Side-chain replacements in a nanobody designed against a Streptomyces DUF7848 domain-containing protein

Target sequence: MNDTYALRRFAVVFDTEPDAEPATYRMQCAVCDAFGPTVEAVQGDDKSTLGARIEAAREASDWVRQHRSTNREHFTYRLIETHPYRLAPGEWRR

Starting nanobody (VHH) sequence: QVKLEESGGGLVQAGGSLRLSCAASERTFSIAYMAWFRQAPGAEREFVAVIDWRDGSTYYADSVKGRFTISRDNAKVTVYLQMNNLKREDTAVYFCAVASSVGYLLNDENYDYWGQGTQVTVSS

Co-folded model of the target and the binder:
């Protein structure tokens, strides 16, 4: 009997490892589907991880005002967020 | 639909400490951020601190950094604000709030649900 059926389970967990991808923030016009720039939440020396995400979201939203200045009837937008997840070892399967 | 109940406020001497609590009536997957705001008499409501439930990361207003600590209890759906080295300017009604998106977390307009507030009074 081999052990090919003894597999390690993996769970999808929020990625808190030091090498995790940064969260990203991006606006999209809901009227014309145009995209603003993708802004990464880059942690600085004096910023917390959440502080970096707050700043990135604020920066991404600057595009909305710019886009509307040339698209005056475009009042609806989407905020697109990406967050890093990782497979982490869980219980072993039999 | 989420009810938030603050507690722990009261009267304390300058330099003292208080711990505020905010309990949510239920855990929903729409609660991603829980925050504290405060409002002194005659002032606008201002941001104090916020915590992200997913990773426990925190962010603080400059005026409280180093003195206040926001934390969570995952089992109780409760957030805390530990307030140390209190000053007279910390006197305010403290409000708990929740949001589902990082949007403008420093802006009270981004928060979906609010508690009724708890009074903190710091005496000289």
């Amino acid at each position: 009997m081999n052990d090919t059926y003894a597999l390690r389970r993996f769970a999808v967990v929020f990625d808190t490892e030091p090498d995790a991808e940064p969260a990203t923030y991006r606006m999209q016009c809901a009227v014309c589907d145009a995209f603003g720039p993708t802004v990464e939440a880059v942690q600085g020396d004096d910023k917390s991880t959440l502080g970096a995400r707050i700043e990135a979201a604020r920066e991404a939203s600057d595009w909305v005002r710019q886009h509307r200045s040339t698209n005056r009837e475009h009042f609806t937008y989407r905020l697109i967020e990406t967050h890093p997840y990782r497979l982490a070892p869980g219980e072993w399967r039999r | 639909q989420v009810k938030l109940e603050e507690s722990g406020g009261g009267l304390v001497q300058a330099g003292g400490s208080l711990r505020l609590s905010c309990a949510a009536s239920e855990r929903t997957f729409s609660i991603a951020y829980m925050a504290w705001f405060r409002q002194a008499p005659g002032a606008e409501r201002e941001f104090v601190a916020v915590i992200d439930w997913r990773d426990g990361s925190t962010y603080y207003a400059d005026s409280v950094k180093g003195r206040f600590t926001i934390s969570r209890d995952n089992a109780k759906v409760t957030v805390y604000l530990q307030m140390n080295n209190l000053k007279r300017e910390d006197t305010a009604v403290y409000f708990c709030a929740v949001a589902s998106s990082v949007g403008y977390l420093l802006n009270d307009e981004n928060y979906d649900y609010w508690g009724q507030g708890t009074q903190v009074t710091v005496s000289s």

The site on the DUF7848 protein combines a helical face, bearing Leu50, Arg53, Ile54 and Ala57, with strand residues including Phe14, Tyr25, Leu79 and His83. The nanobody meets it through CDR2 and CDR3. All structures and outcomes here are computed predictions, and none comes from a binding experiment.

Each trial modifies the best design so far, called the parent, and its replacements are carried forward only where stated. Numbering is sequential along each chain rather than by an antibody scheme. Residues belong to the binder unless assigned to the target.

Trial 1. Y33K, S57N and Y104P are combined. Tyr33 rests on target Leu50, Ser57 hydrogen-bonds to target Arg53, and Tyr104 contacts target Arg58 and Ser61. Carrying these replacements, the nanobody is predicted to bind far more weakly than the parent. No reliable complex emerges. Losing two aromatic rings and constraining CDR3 with proline could both contribute.

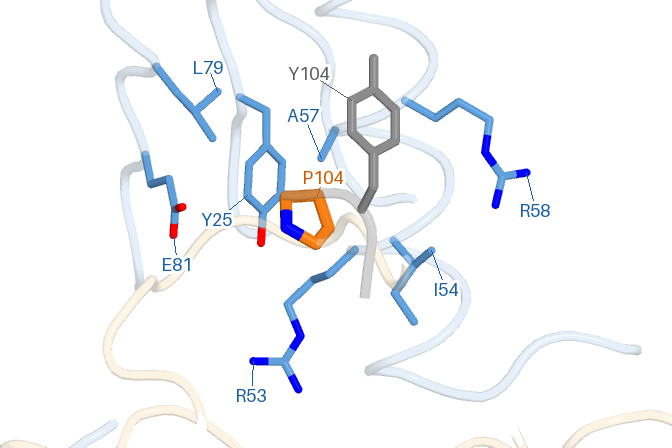
Y104P is laid onto the parent's pose, with the old side chain gray, the new one orange, and target residues, including Ile54, Ala57 and Arg58, blue. Here and below, any dashes link polar atoms that lie close in one sampled model; the text counts only contacts that most of the models share.

Trial 2. D55N neutralizes Asp55, which lies against target Phe14 and forms a salt bridge with target Arg53. The predicted consequence is that binding worsens. The variant cannot be placed with confidence. Asparagine is close to aspartate in size, so the lost charge is the likely cause.

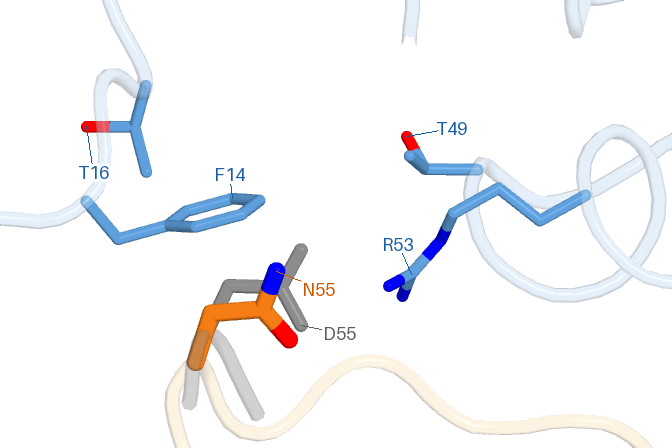
D55N is shown with target Phe14 and Arg53.

Trial 3. Y33L and V50W alter two residues touching target Leu50, while D55Y replaces an acid paired with target Arg53. In comparison to the parent, the variant shows a large loss of predicted affinity. Its position on the target is uncertain. Added bulk may compound the loss of charge.

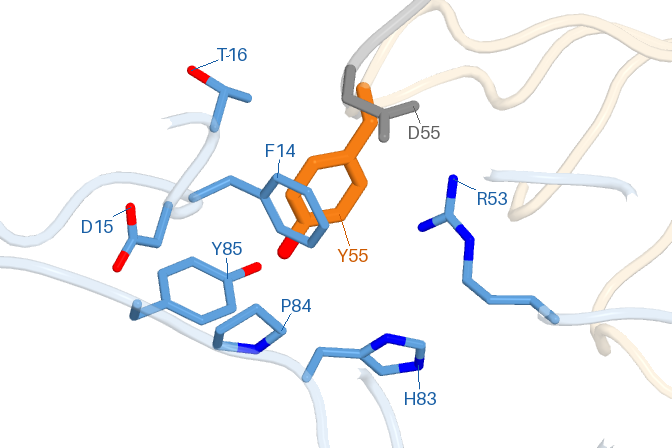
D55Y is laid onto the parent's pose near target Phe14, Arg53 and His83.

Trial 4. V102L, Y104V and L106G change CDR3, where Val102 contacts target Tyr25, Arg53 and Ile54, Tyr104 meets target Arg58 and Ser61, and Leu106 leans on target Ile54. The computed verdict is reduced binding. No dependable pose results, but the smaller residues at 104 and 106 plausibly cover less of the helix.

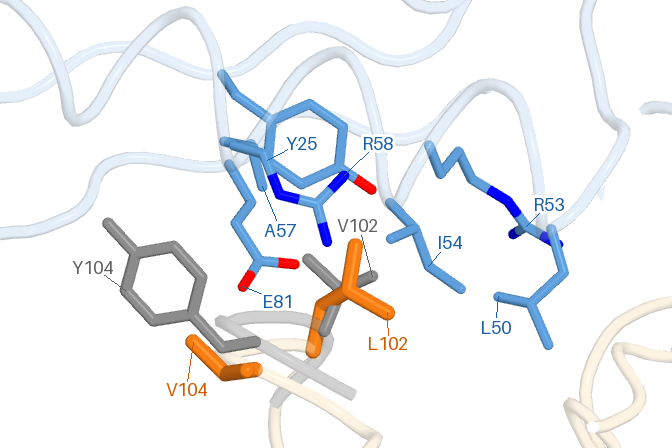
V102L and Y104V are shown with target Tyr25, Ile54 and Arg58.

Trial 5. V50I, T58S and G103A are combined. Val50 contacts target Leu50, Thr58 makes a backbone hydrogen bond to target Ser48, and Gly103 grazes target Ala57 and Leu79. According to the structural model, binding is essentially unaffected. Ile50 and Ser58 preserve their predecessors' contacts, Ala103 only brushes target Leu79, and Leu105 loses its packing against target Ile54. These modest changes apparently add little useful surface.

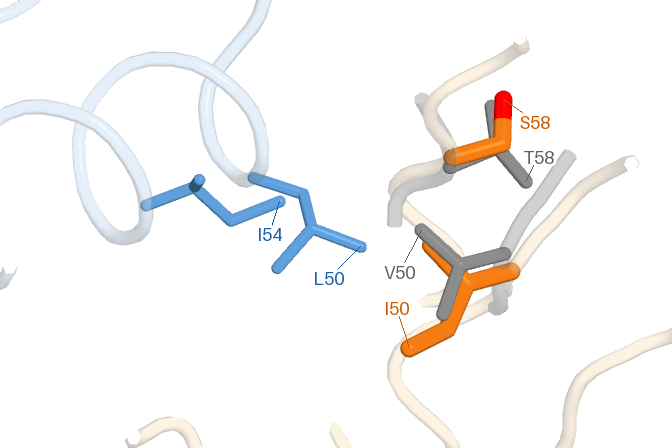
T58S and V50I are shown with target Leu50 and Ile54.

Trial 6. V50P, D52Y and S57T alter CDR2. Val50 and Asp52 touch target Leu50, while Asp52 and Ser57 engage target Arg53 by a salt bridge and a hydrogen bond, respectively. With these replacements, the nanobody is expected to be a much weaker binder. Its placement is unreliable, possibly because an acid is lost or proline distorts the backbone.

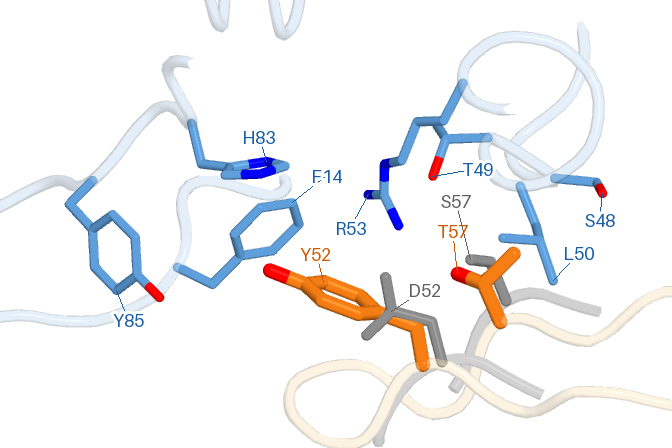
D52Y and S57T are shown with target Phe14, Leu50 and Arg53.

Trial 7. Y33W, Y59K and L106I all face the helix: Tyr33 touches target Leu50, Tyr59 covers target Leu50, Gly51 and Ile54, and Leu106 meets target Ile54. In the prediction, binding worsens sharply. No trustworthy complex is obtained. Lysine may suit this nonpolar patch poorly, or tryptophan may crowd it.

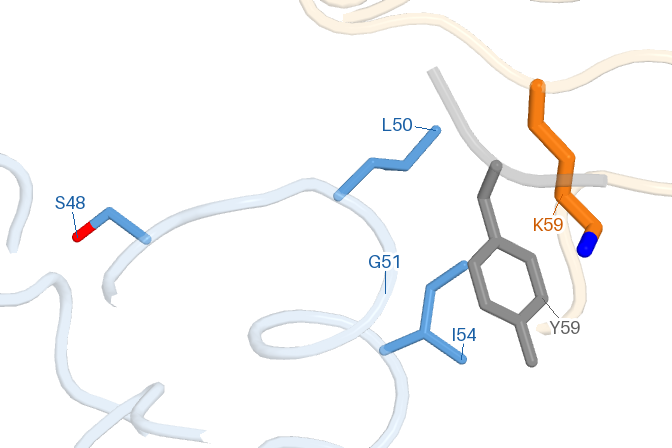
Y59K is shown with target Leu50, Gly51 and Ile54.

Trial 8. D52E, V102I and N107D are combined. Asp52 contacts target Leu50 and Arg53, Val102 sits among target Tyr25, Arg53 and Ile54, and Asn107 has no stable partner on the target. Relative to the parent, the variant gains predicted affinity, and all three replacements are carried forward. Glu52 retains the salt bridge and now also packs along target Arg53, Ile102 additionally reaches target Ala57, and Asp107 remains unengaged. Ser57 trades its hydrogen bond for packing against target Leu50, as Tyr33 loosens there. An extra carbon at each of positions 52 and 102 plausibly improves the fit, although no replacement is tested alone.

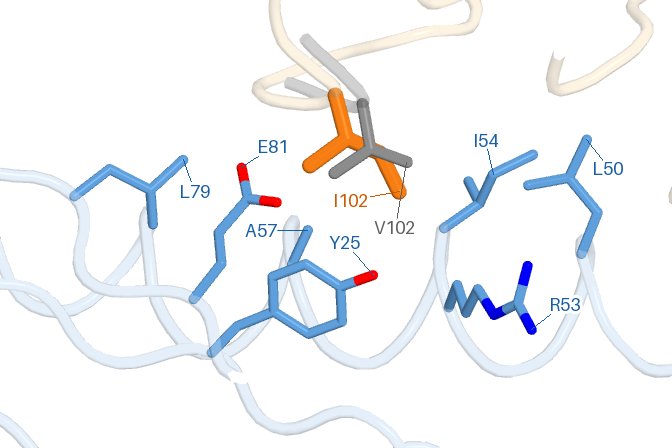
V102I is shown with target Tyr25, Arg53, Ile54 and Ala57.

Trial 9. V50Y, R54I and Y59T are made in the new parent. Val50 grazes the helix, Tyr59 lies across it, and Arg54 rests on target Phe14 and His83, hydrogen-bonding to the latter. The modelled verdict is greatly reduced binding. Without a reliable pose, lost contacts at 54 and 59 cannot be distinguished from possible crowding at 50.

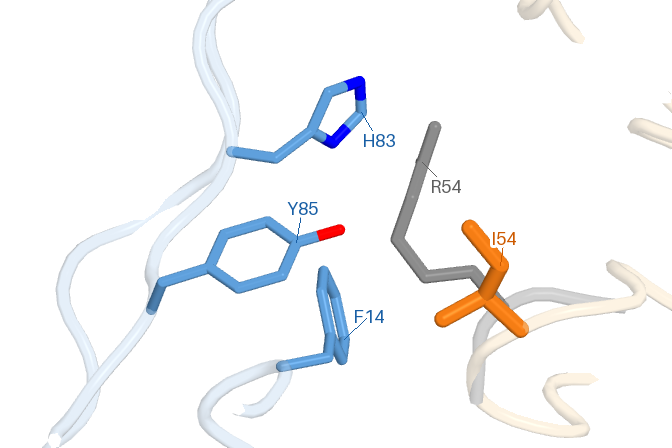
R54I is laid onto the parent's pose near target Phe14, His83 and Tyr85.

Trial 10. R54I, T58I and Y104T are combined. Arg54 contacts target Phe14 and His83, Thr58 brushes target Leu50, and Tyr104 lies against target Arg58 and Ser61 while hydrogen-bonding to target Asp62. According to the model, binding decreases greatly. Neither Ile54 nor Thr104 holds a steady contact, and Glu52 loses its packing. The shorter side chains probably fail to reach their respective edges of the site.

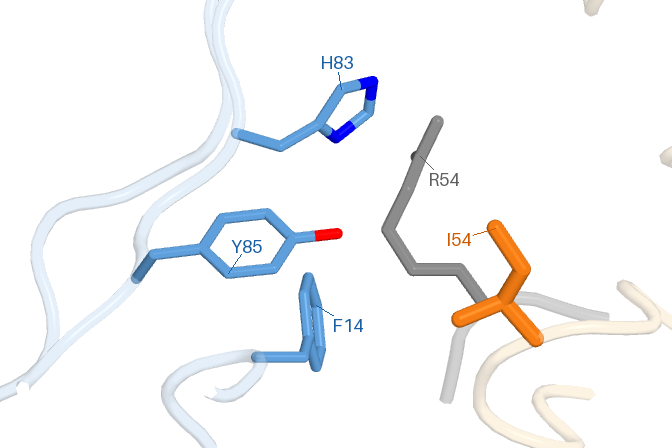
R54I is shown with target Phe14, His83 and Tyr85.

Trial 11. R54N replaces the arginine on target Phe14 and His83, while S57Y and T58V alter residues beside target Leu50. Carrying these, the nanobody is predicted to bind much like the parent. Asn54 disengages, Glu52 loses its packing and Asp55 its salt bridge, but Tyr57 spreads over target Phe14, Thr49 and Leu50. The new ring may offset those losses.

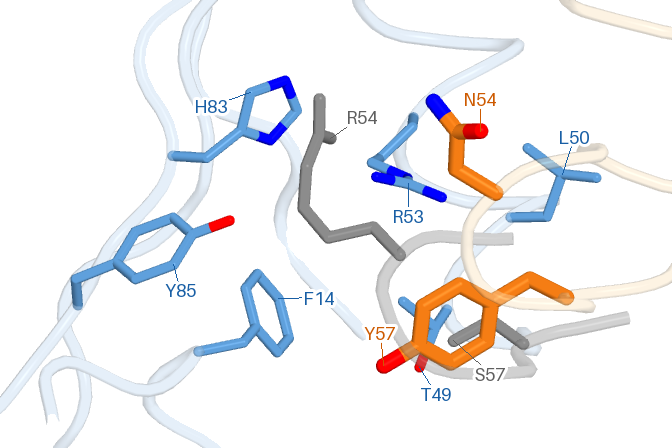
S57Y and R54N are shown with target Phe14, Thr49, Leu50 and His83.

Trial 12. I102F replaces the isoleucine nestled among target Tyr25, Arg53, Ile54 and Ala57. The computed consequence is much poorer binding. No convincing pose is found. This single replacement suggests that a space suited to a branched aliphatic chain cannot accommodate a rigid ring.

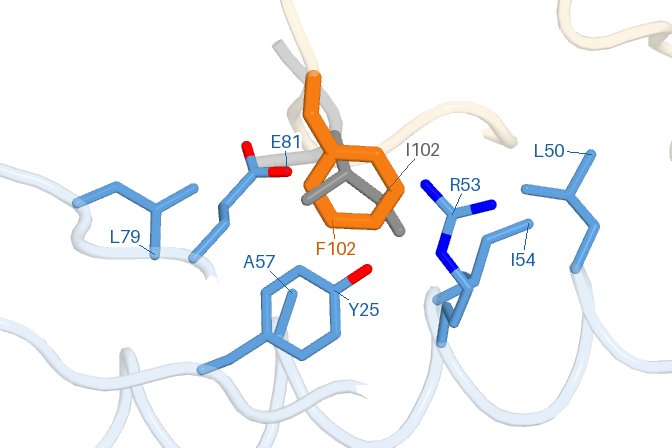
I102F is shown with target Tyr25, Arg53, Ile54 and Ala57.

Trial 13. Y33F and I51V change residues that skim target Leu50, and Y59D replaces the ring over target Leu50, Gly51 and Ile54. Compared with the parent, predicted affinity is about the same. Asp59 keeps contact with target Leu50 and Gly51, and both it and the Thr58 backbone hydrogen-bond to target Ser48. These bonds may balance the packing lost at positions 52, 54 and 59.

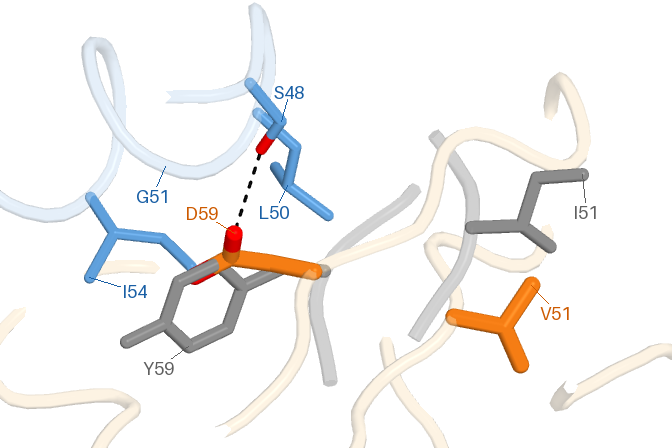
Y59D and I51V are shown with target Ser48, Leu50 and Gly51.

Trial 14. V50M and T58N alter residues in light contact with the helix, and Y59E replaces the tyrosine covering it. The predicted verdict is severely reduced binding. Met50 presses against target Leu50 and Ile54, while Glu59 hydrogen-bonds to target Ser48 and touches target Ile54. Unlike aspartate, it leaves target Leu50 and Gly51, which may matter, but other contacts are gained and the size of the loss is unexplained.

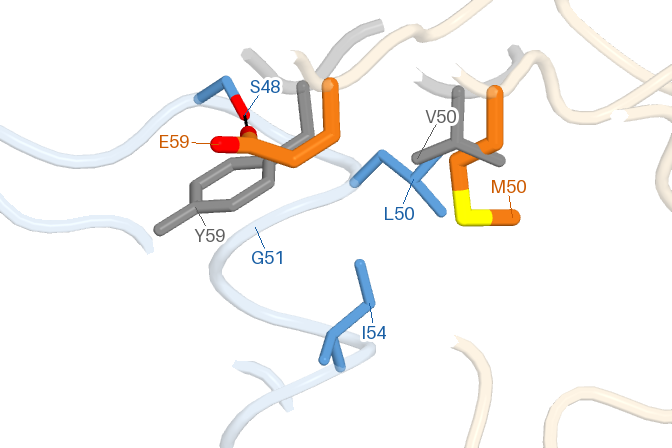
Y59E and V50M are shown with target Ser48, Leu50 and Ile54.

Trial 15. Y33P, I51G and S101Y change peripheral contacts: Tyr33 and Ile51 graze target Leu50, and Ser101 brushes target Leu79 and Glu81. According to the model, binding falls steeply. The pose is uncertain. Proline and glycine may unsettle the nanobody's loops, or tyrosine may lack room.

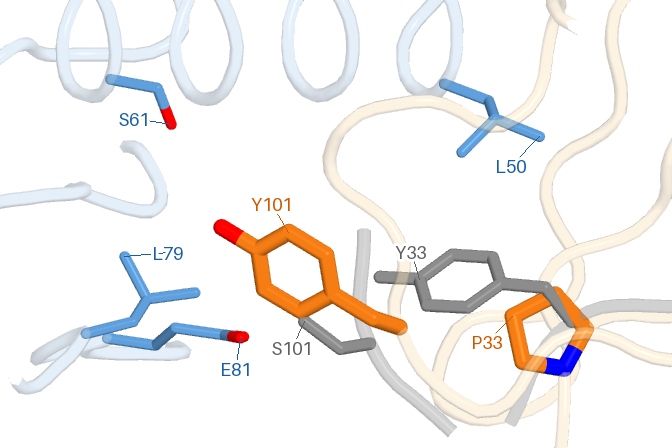
S101Y and Y33P are shown with target Leu50, Leu79 and Glu81.

Trial 16. G103L adds a side chain where glycine only skims target Ala57, Arg58 and Ser61. Carrying it, the nanobody is predicted to bind more strongly, and it becomes the parent. Leu103 packs against target Ala57 and Leu79, and the Thr58 backbone regains its hydrogen bond to target Ser48. Leucine probably fills a nonpolar gap between helix and strand that the alanine of trial 5 is too short to span.

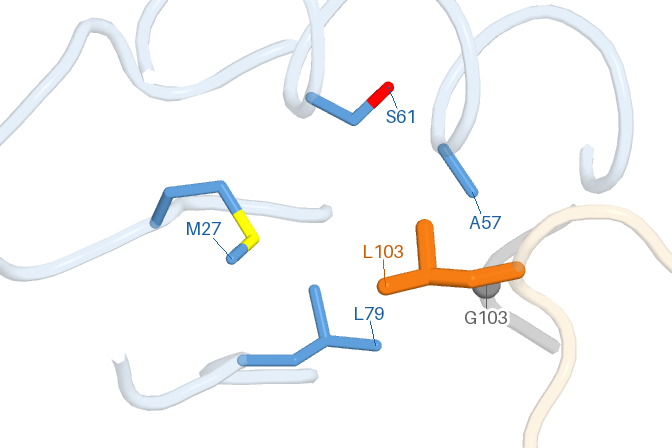
G103L is shown with target Met27, Ala57, Ser61 and Leu79.

Trial 17. N110G removes a CDR3 side chain with no persistent target contact. In the prediction, binding holds, and the parent is retained. Gly110 is likewise unengaged, which probably explains the tolerance.

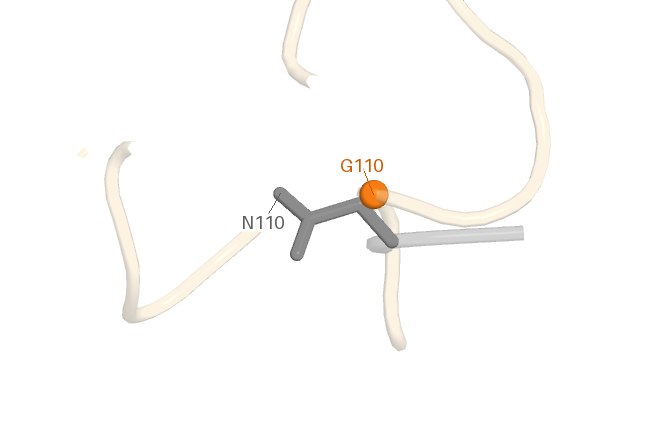
N110G is shown with no target residue near enough to draw.

The best design comes from trial 16 and carries D52E, V102I, G103L and N107D. It is predicted to bind far better than the starting nanobody, with moderate confidence in the modelled interface.

Final sequence: QVKLEESGGGLVQAGGSLRLSCAASERTFSIAYMAWFRQAPGAEREFVAVIEWRDGSTYYADSVKGRFTISRDNAKVTVYLQMNNLKREDTAVYFCAVASSILYLLDDENYDYWGQGTQVTVSS

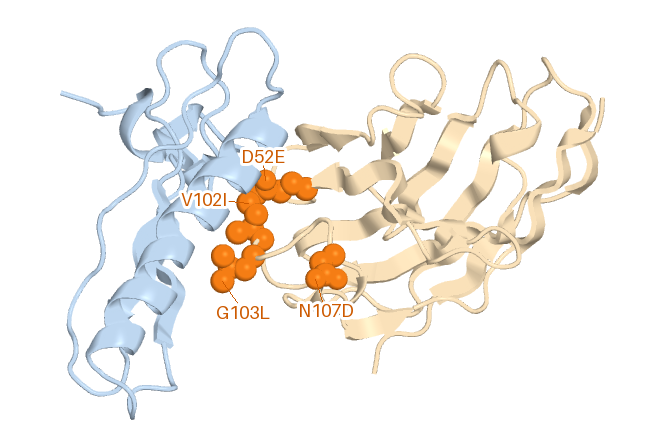
The final complex is shown with the target pale blue, the binder pale orange, and the side chains that differ from the start as orange spheres.

The predictions favor a binder that pairs acids with target Arg53 and covers the nonpolar surface around it. Glu52 and Asp55 supply the charge. Position 102 suits a compact branched residue such as isoleucine, and position 103 a hydrophobic chain long enough to reach target Ala57 and Leu79. Tyr59 and Leu105 cover the helix, Arg54 engages target Phe14 and His83, and position 58 bonds to target Ser48 through its backbone. Some exchanges at 54 and 59 appear tolerable, in variants that gain other contacts.

The predictions disfavor neutralizing Asp55 alone and placing phenylalanine at 102. Less certainly, because these occur only in combinations, they also disfavor removing the acid at 52, shrinking Tyr104, and introducing proline at 33, 50 or 104.